The site on this target is a greasy surface hemmed in by charge. Leucines, isoleucines, alanines and a proline offer a binder something to bury against, but acids and bases of both signs surround them, and several backbone groups are open to hydrogen bonding. A small protein has to cover the nonpolar part without leaving a charge badly matched at the edge. The target is KdsC, a 3-deoxy-D-manno-octulosonate 8-phosphate phosphatase from Pseudomonadota, an enzyme that helps make a sugar used in bacterial lipopolysaccharide.

Target sequence: MTTAQNRAAHIRLLVLDVDGVLTDGRIYYGNNGEELKAFNIKDGLGIKLLQGAGVSVAIITGRQSEIVARRARELGITEVIQGREDKRQALLELCQGSELTVQDCAYMGDDLPDLGAIIAAGLGMTVADGSAAVREAADWVSSLNGGCGAVREACEFILSARDEWSSVAAGYAL

The binder was a 68-residue miniprotein, and it started as follows.

Starting binder: MPSDFLDLSPRELAALLRANRYLRARGGKFFTPEGVEAAREYAAENPEERRDVRALIDKLEREGRLFQ

Predicted starting complex, target first:
């Protein structure tokens, strides 16, 4: 087993950035003040499967968005921290509030604001199109880009490292 | 306004990555008690060439932002 697999086997909480992780990092503005975000539906199922295996999921984002709050509700994600560019500090606070240590957490981000959290987390994760600094520092880098299934890939990696992916996959074969 | 991780200068960022690369080669990570101690030793081996690493550690310690 790799170092990343060994770390993933002990994860109790997956913490996700939004822009560039759950999305492809594009920002969509309309001329009438609209904002849009595009999420990947495969990531949503991955998150639900991970939660079903007893691993909680949380969000820490530097932006403030009602769209993020809506998506979190759809997925049963109750810990949503918005407006925090200090990702490592926010991760530490989340762990204290949840009676976890940072070593119990996976953190998935894509850019420099995520770097401290990626380094501090028990499992640091990033996306294939993440910045060079976070790809170097992460324990695991997806093969898929942010917003294009990278989070689904991360969920499957954690489930596999916990020896729980085969039974999930078999259930869908029926 | 608050001194947080997002305020790292390019030199401070490079120091963090350099220290963390050293630690990962030894199976560790910077933001752990063992990692911080090893990073201090790393900086001390070549104080002139690695003073940015020591300065980063001192800054984060003063700000209460090291994992200890």
């Amino acid at each position: 087993m790799t170092t990343a697999q060994n770390r993933a086997a002990h994860i109790r909480l997956l913490v996700l950035d939004v822009d560039g992780v759950l999305t492809d990092g594009r920002i969509y503005y309309g001329n009438n003040g609209e904002e849009l975000k595009a999420f990947n539906i495969k990531d949503g199922l991955g998150i639900k499967l991970l939660q079903g295996a007893g691993v909680s999921v949380a969000i820490i984002t530097g932006r403030q968005s009602e769209i993020v709050a809506r998506r979190a509700r759809e997925l049963g994600i109750t810990e949503v921290i918005q407006g925090r560019e200090d990702k490592r500090q926010a991760l530490l606070e989340l762990c204290q509030g949840s009676e976890l240590t940072v070593q119990d957490c996976a953190y998935m981000g894509d850019d420099l604001p995520d770097l401290g959290a990626i380094i501090a987390a028990g499992l640091g994760m990033t996306v294939a199109d993440g910045s060079a600094a976070v790809r170097e520092a992460a324990d695991w880098v997806s093969s898929l880009n942010g917003g294009c299934g990278a989070v689904r890939e991360a969920c499957e990696f954690i489930l596999s490292a916990r020896d729980e992916w085969s039974s999930v996959a078999a259930g869908y074969a029926l | 306004m608050p001194s947080d991780f997002l305020d790292l200068s390019p030199r401070e960022l490079a120091a963090l990555l350099r220290a963390n690369r050293y630690l990962r080669a030894r199976g560790g990570k910077f933001f752990t008690p063992e990692g911080v101690e090893a990073a201090r030793e790393y900086a001390a081996e070549n104080p002139e060439e690695r003073r940015d690493v020591r300065a980063l550690i001192d800054k984060l310690e003063r700000e209460g932002r090291l994992f200890q």

On the target, L112, P113, L115, I118, I119, A120 and A133 supplied most of the nonpolar surface. R7, K87 and R88 brought positive charge, and E85, D86, E136 and D139 brought negative charge. The starting binder met them with three segments. Its first loop placed D4 on D86, F5 on G116, and L6 on E85 and P113. Its first helix set L16 and L17 over the nonpolar patch and pointed R24 at D139. The next loop added K29, which also paired with D139, and F31, which lay on R88, I119 and A120.

Everything below, structures and outcomes alike, comes from a computational model: the effects are likely, but nobody has verified them at the bench. Each candidate was compared with the incumbent, the best design up to that point.

The first candidate was D4R+R24L. D4 had rested on the target's D86, while R24, on the first helix, made a salt bridge with D139 and side-chain hydrogen bonds to the backbone of A137 and A138. The pair was predicted to be detrimental to binding, and the starting design stayed the incumbent. The model could not place either new side chain reliably. Leucine has no charge to offer D139, which may account for part of the loss.

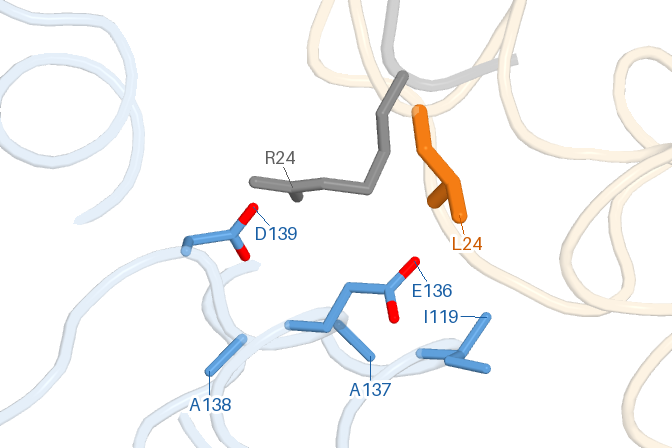
Close-up of R24L laid onto the earlier design's pose, with the old side chain gray, the new one orange, and target residues I119, E136, A137, A138 and D139 blue. Only one of the repeated predictions is pictured each time, with dashes for its possible hydrogen bonds; only those that persist from model to model count as bonds in the text.

Next came M1S+L60F, one change at the start of the chain and one on the third helix. Neither old residue had a steady contact with the target. This candidate was predicted to associate more readily than the incumbent, and it took over that role. The new residues made no steady contact either. Elsewhere, L6 reached L112 and N20 gained a hydrogen bond to the backbone of A137, while K29 lost one to I118. The contacts don't show how the two changes produced the gain.

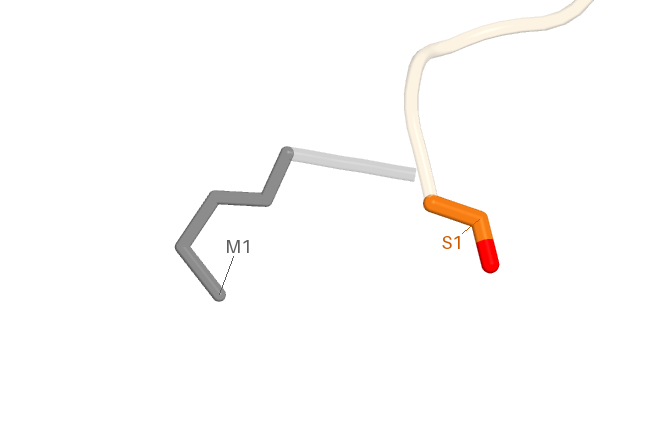
Close-up of M1S with the old binder laid onto the new pose, the old side chain gray and the new one orange, and no target residue close enough to be drawn.

F31L+R65L followed. F31 covered R88, I119 and A120, and R65, near the end of the chain, used its own backbone to hydrogen bond with R88. Incorporating both changes was predicted to reduce affinity by a large margin, so the incumbent stayed. The new side chains had no dependable placement. Leucine is nonpolar but lacks phenylalanine's flat aromatic ring, and that may have mattered beside R88.

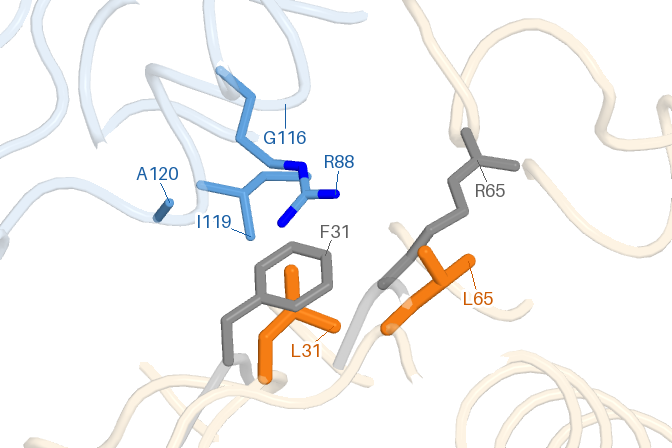
Close-up of F31L+R65L, with old side chains gray, new ones orange, and target residues R88, G116, I119 and A120 blue.

The next candidate, G28F+F30L, altered the loop after the first helix. G28 only grazed the target's R7, and F30 only grazed I119. The pair was predicted to be beneficial for binding, and it became the incumbent. Yet F28 and L30 touched the same residues just as lightly, and R24 lost its hydrogen bond to the backbone of A138. The contacts leave this improvement unexplained.

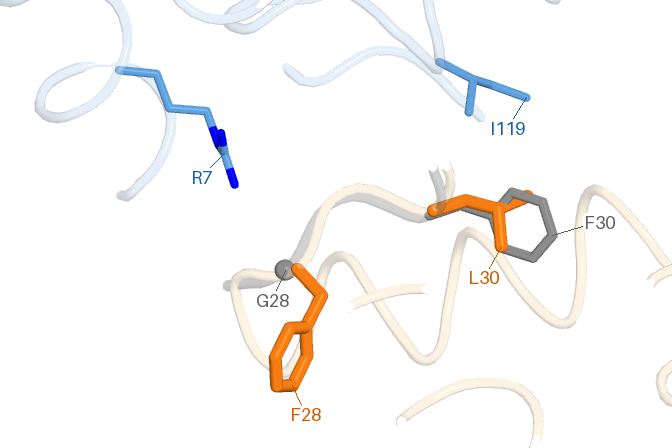
Close-up of G28F+F30L, with old side chains gray, new ones orange, and target residues R7 and I119 blue.

F5Y+L17F tested two nonpolar positions. F5 sat against G116, and L17, on the first helix, sat against A133 and E136. The model expected this candidate to associate far less readily than the incumbent, which was kept. It gave no trustworthy position for either new ring. Tyrosine adds a polar hydroxyl where phenylalanine had been entirely nonpolar, one possible source of trouble.

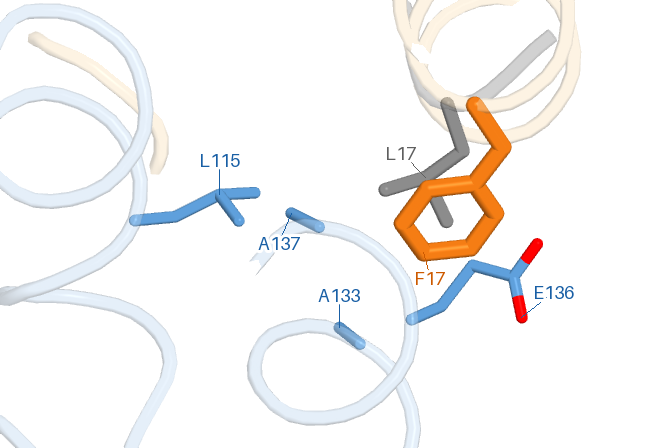
Close-up of L17F, with the old side chain gray, the new one orange, and target residues L115, A133, E136 and A137 blue.

A broader candidate combined F5N+L13W+L30V+T32L. F5 again lay on G116. The other three were marginal: L13 beside L112 and L115, L30 beside I119, and T32 beside Q103. Together they were predicted to cut affinity heavily, and the incumbent held. None of the four new side chains could be located with confidence. Asparagine swaps an aromatic group for a small polar one, a plausible cost at F5, though the other three changes could share the blame.

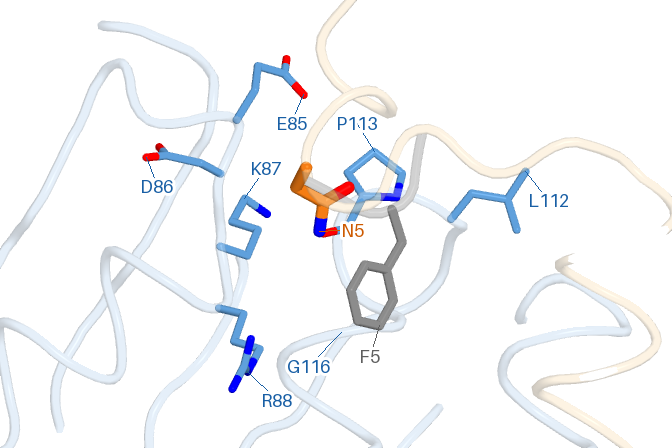
Close-up of F5N laid onto the earlier design's pose, with the old side chain gray, the new one orange, and target residues E85, D86, K87, R88, L112, P113 and G116 blue.

L17I+G27Y returned to the first helix and the loop behind it. L17 touched A133 and E136, while G27 made a hydrogen bond to R7 through its own backbone. This candidate was predicted to be strongly detrimental to binding, leaving the incumbent in place. Neither replacement settled into a reliable position. Glycine has no side chain, so the bulk of tyrosine may have disturbed that tight spot.

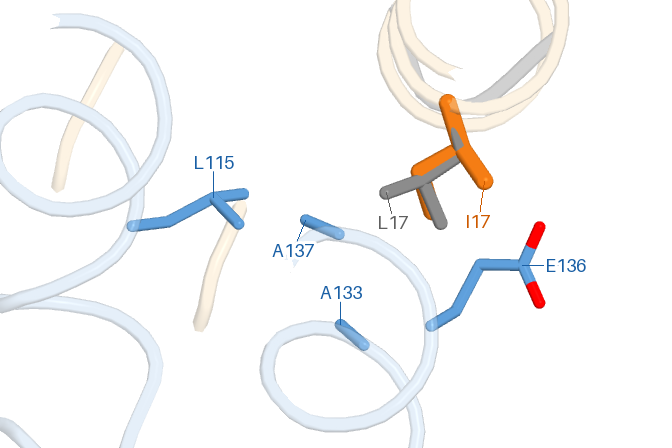
Close-up of L17I laid onto the earlier design's pose, with the old side chain gray, the new one orange, and target residues L115, A133, E136 and A137 blue.

In S3L+L16Q, the first position was a loop serine that skimmed D86, and the second was a helix leucine packed against L115 and I119. The candidate was predicted to associate much less readily than the incumbent, which remained. The new contacts could not be read with any confidence. Glutamine is polar, and it probably suited this nonpolar pocket poorly.

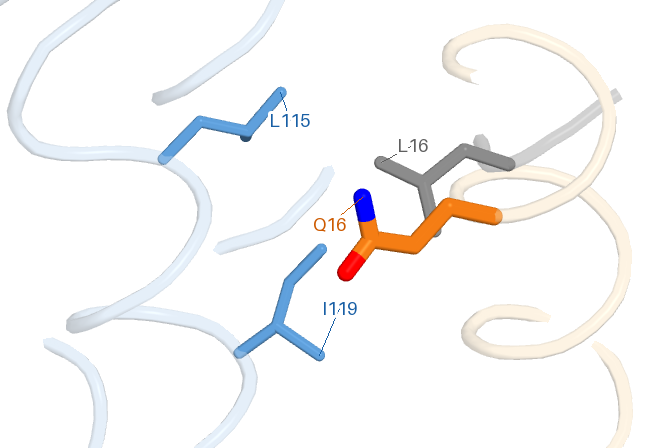
Close-up of L16Q, with the old side chain gray, the new one orange, and target residues L115 and I119 blue.

R65M+F67Q moved to the tail. R65 held R88 through a backbone hydrogen bond, and F67 made slight contact with the same arginine. Incorporating the pair was predicted to boost affinity, so it became the incumbent. M65 kept the backbone bond, Q67 stayed lightly in touch with R88, and F5 now reached R88 too. Polar glutamine may simply sit more comfortably than phenylalanine beside a charged residue.

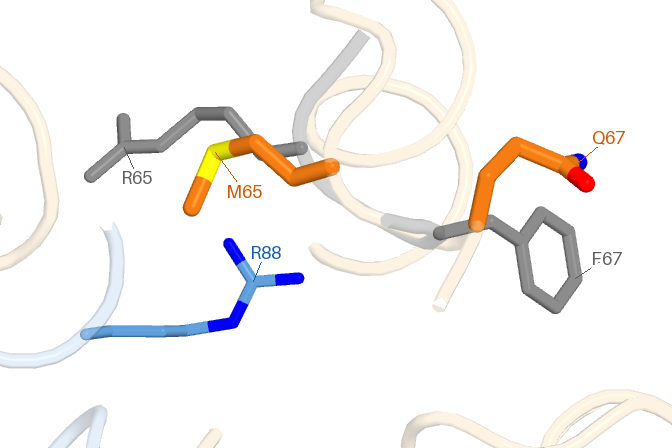
Close-up of R65M+F67Q, with old side chains gray, new ones orange, and target residue R88 blue.

S1M+L6E+A14R+M65R restored the starting residues at positions 1 and 65 and brought in two new ones. S1 brushed D86, L6 lay on P113, A14 had no steady contact, and M65 held R88 through its backbone. The combination was predicted to be beneficial for binding and became the incumbent. M1 now rested firmly on D86, S3 covered P113 in place of L6, and D4 gained a side-chain hydrogen bond to the backbone of K87. E6 and R14 touched nothing steadily, R65 kept its backbone bond, and F5 and L16 each lost a contact. The longer, nonpolar methionine may have helped settle the first loop, but the four changes cannot be separated.

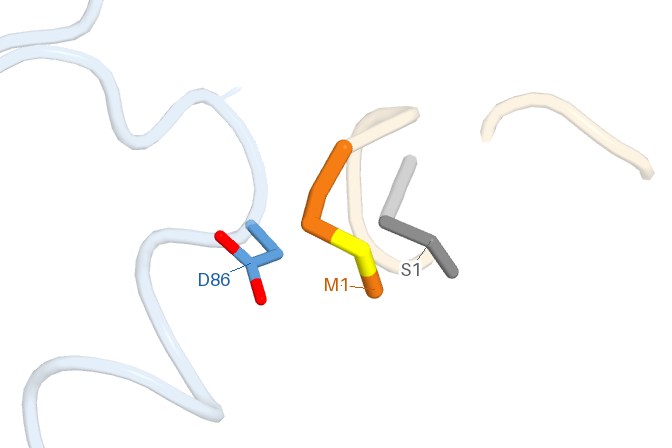
Close-up of S1M, with the old side chain gray, the new one orange, and target residue D86 blue.

M1S+E12Q reopened position 1. M1 lay on D86, and E12, on the first helix, faced no target residue steadily. This candidate was predicted to associate less readily than the incumbent, which was retained. S1 still touched D86, but D4 lost both its contact there and its hydrogen bond to K87. Serine's smaller side chain may have given the loop less support.

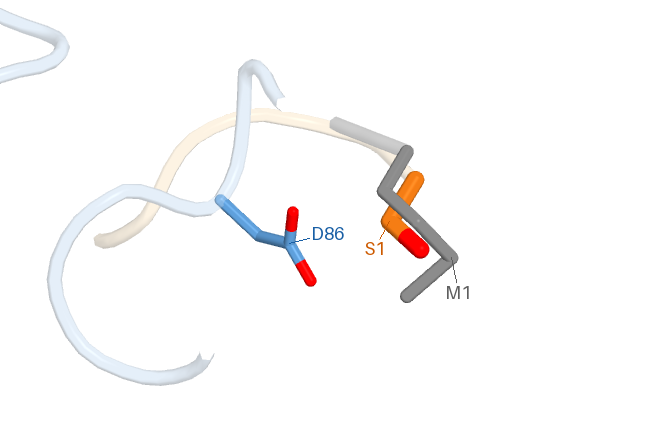
Close-up of M1S from the M1S+E12Q candidate, with the old side chain gray, the new one orange, and target residue D86 blue.

M1S then appeared with a different partner, as M1S+R65M. M1 was on D86 as before, and R65 was bonded to R88 through its backbone. The pair was predicted to reduce affinity, and the incumbent stood. M65 preserved the backbone bond and E6 picked up P113, but S1 only grazed E85, and D4 lost D86 along with its hydrogen bonds to the backbone of K87 and R88. The same loss at D4 had accompanied M1S in the previous candidate, which again hints that methionine steadies its neighbor.

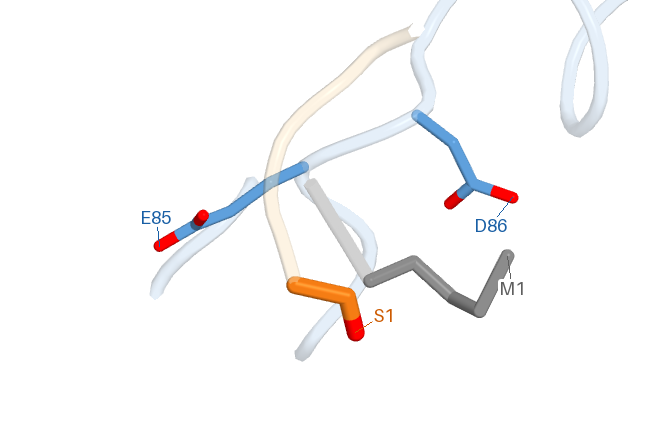
Close-up of M1S from the M1S+R65M candidate, with the old side chain gray, the new one orange, and target residues E85 and D86 blue.

E6S+L23A changed two residues, one in the first loop and one on the first helix, that had no steady contact with the target. It was predicted to be far more beneficial for binding than the incumbent and replaced it. S6 and A23 made no steady contact themselves. Instead, L17 gained L115 and L30 gained I119, so the benefit may have come indirectly through better nonpolar packing by other residues.

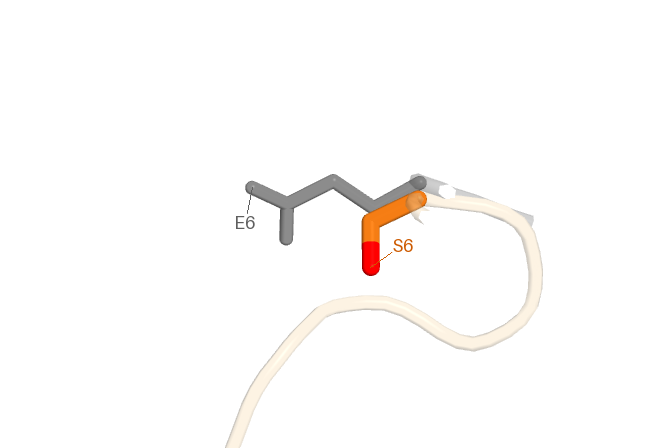
Close-up of E6S, with the old side chain gray, the new one orange, and no target residue close enough to be drawn.

G27S+L66V paired a loop glycine, whose backbone bonded to R7, with a tail leucine that skimmed R88. The model expected it to associate far less readily than the incumbent, which stayed. S27 kept the bond to R7, but V66 lost touch with the target. D4 shifted from D86 to G116 and gave up its hydrogen bonds to the backbone of K87 and Q89. R65 was now crowded against R88, and repulsion between those two positive charges may have contributed.

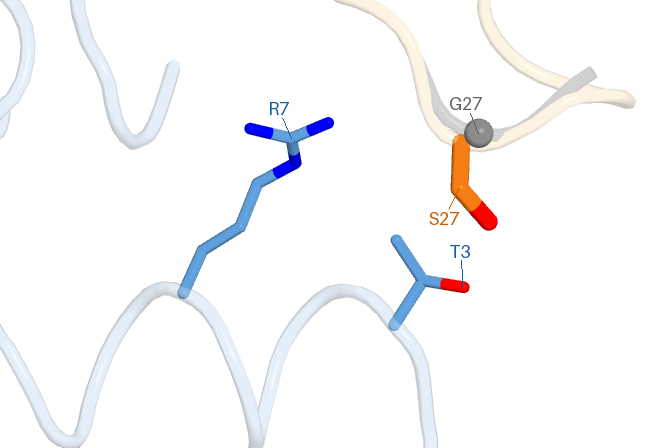
Close-up of G27S, with the old side chain gray, the new one orange, and target residues T3 and R7 blue.

M1E+F28I put an acid at the first position, where M1 lay on D86, and a smaller nonpolar residue where F28 grazed R7. Incorporating both was predicted to reduce affinity, and the incumbent remained. I28 grazed R7 much as before. E1 still lay on D86, but two negative charges were now close together, a likely source of repulsion.

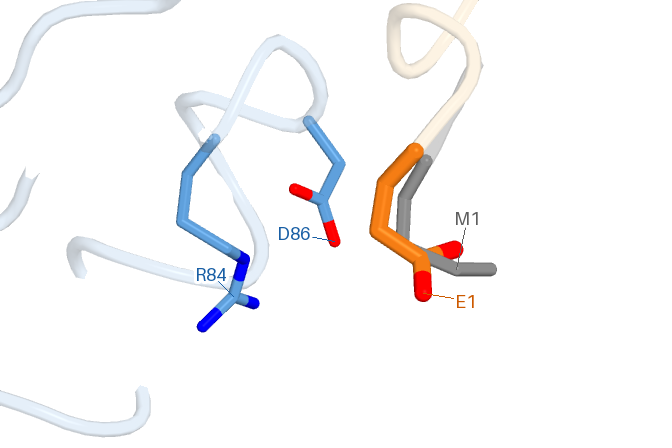
Close-up of M1E, with the old side chain gray, the new one orange, and target residues R84 and D86 blue.

M1A+D4Y struck at the first loop twice. M1 covered D86, while D4 touched D86 and R88 and used its side chain to hydrogen bond with the backbone of K87, R88 and Q89. The candidate was predicted to be severely detrimental to binding, so the incumbent was kept. A1 lost its contact, Y4 moved onto E85, and S3 and L17 let go of P113 and L115. Tyrosine lacks aspartate's compact, charged group, and it did not replace that set of hydrogen bonds.

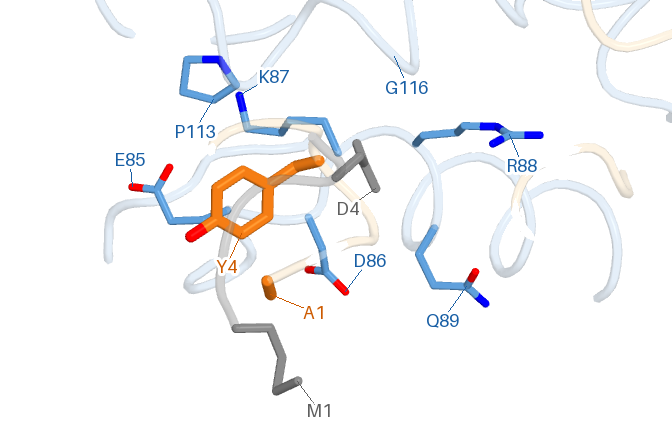
Close-up of M1A+D4Y, with old side chains gray, new ones orange, and target residues E85, D86, K87, R88, Q89, P113 and G116 blue.

R24K+Q67N was a gentler pair. R24 had a salt bridge with D139 and a side-chain hydrogen bond to the backbone of A138, and Q67 bonded to R88 through its own backbone. This candidate was predicted to be neutral for binding, about level with the incumbent, which was left unchanged. K24 hydrogen bonded to the backbone of E136 and A138 but no longer showed the salt bridge, and N67 lightly touched R88 and L92. Lysine keeps arginine's positive charge, which may be why so little was lost.

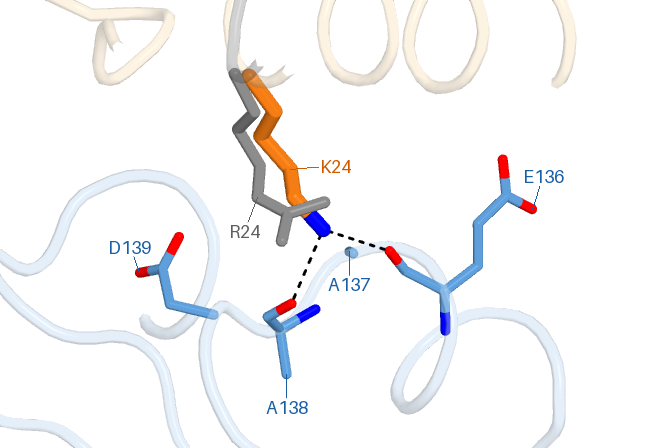
Close-up of R24K, with the old side chain gray, the new one orange, and target residues E136, A137, A138 and D139 blue.

L66A+Q68H changed the tail once more. L66 skimmed R88, and Q68 lay on L92. The pair was predicted to associate far less readily than the incumbent, which was not replaced. Both new residues lost their contacts, M1 left D86, S3 left P113, and D4 lost its bond to Q89. A new salt bridge between E63 and R88, and added contacts from F5 and L16, did not make up for this. Alanine's smaller nonpolar side chain may have anchored the tail less well.

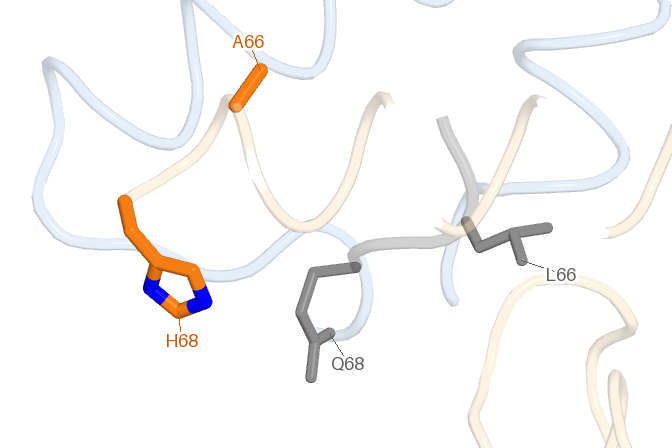
Close-up of L66A+Q68H with the old binder laid onto the new pose, old side chains gray and new ones orange, and no target residue close enough to be drawn.

The best design was therefore the one that E6S+L23A had produced, predicted to bind far better than the starting binder.

Final binder: MPSDFSDLSPRELRALLRANRYARARGFKLFTPEGVEAAREYAAENPEERRDVRALIDKFEREGRLQQ

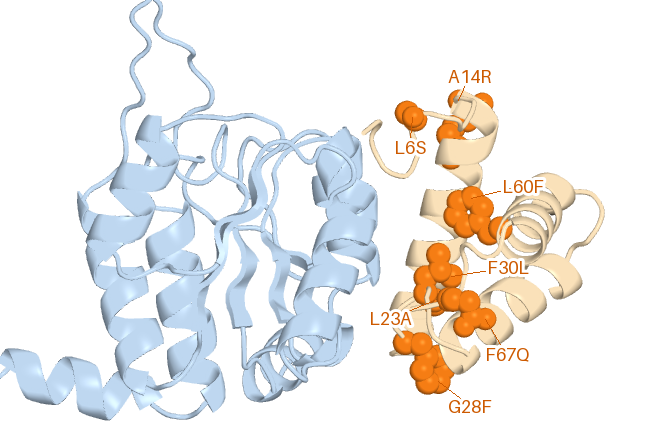
The whole final complex, with the target pale blue, the binder pale orange, and side chains that differ from the starting design shown as orange spheres.

What the predictions favor is a nonpolar core with carefully placed polar groups around it. On the binder, L16 and L17 should stay leucine over L115 and I119: glutamine at 16, and phenylalanine or isoleucine at 17, each appeared in a much weaker candidate. F5 and F31 favor an intact phenylalanine, since tyrosine or asparagine at 5 and leucine at 31 went the same way. All of these came with other changes, so the evidence is suggestive rather than clean.

Around that core, position 4 wants an aspartate whose side chain can hydrogen bond to the target backbone from K87 to Q89; arginine and tyrosine both fared worse in company. Position 24 wants a positive charge near D139, with arginine or lysine apparently acceptable and leucine doubtful. K29, never varied, served the same acid and also bonded to the backbone around I119. Methionine suited position 1 in the later designs, where serine, alanine and glutamate all accompanied losses, though serine had been part of an early gain. An added acid facing D86 is best avoided.

G27 is best left as glycine, and L66 as leucine, as two replacements at each came with large predicted losses. Position 65 is more forgiving, because its bond to R88 comes from the backbone and survived a change to methionine. Finally, residues that never touch the target still deserve attention: the largest predicted gain came from two of them changed together, and which one mattered more remains unknown.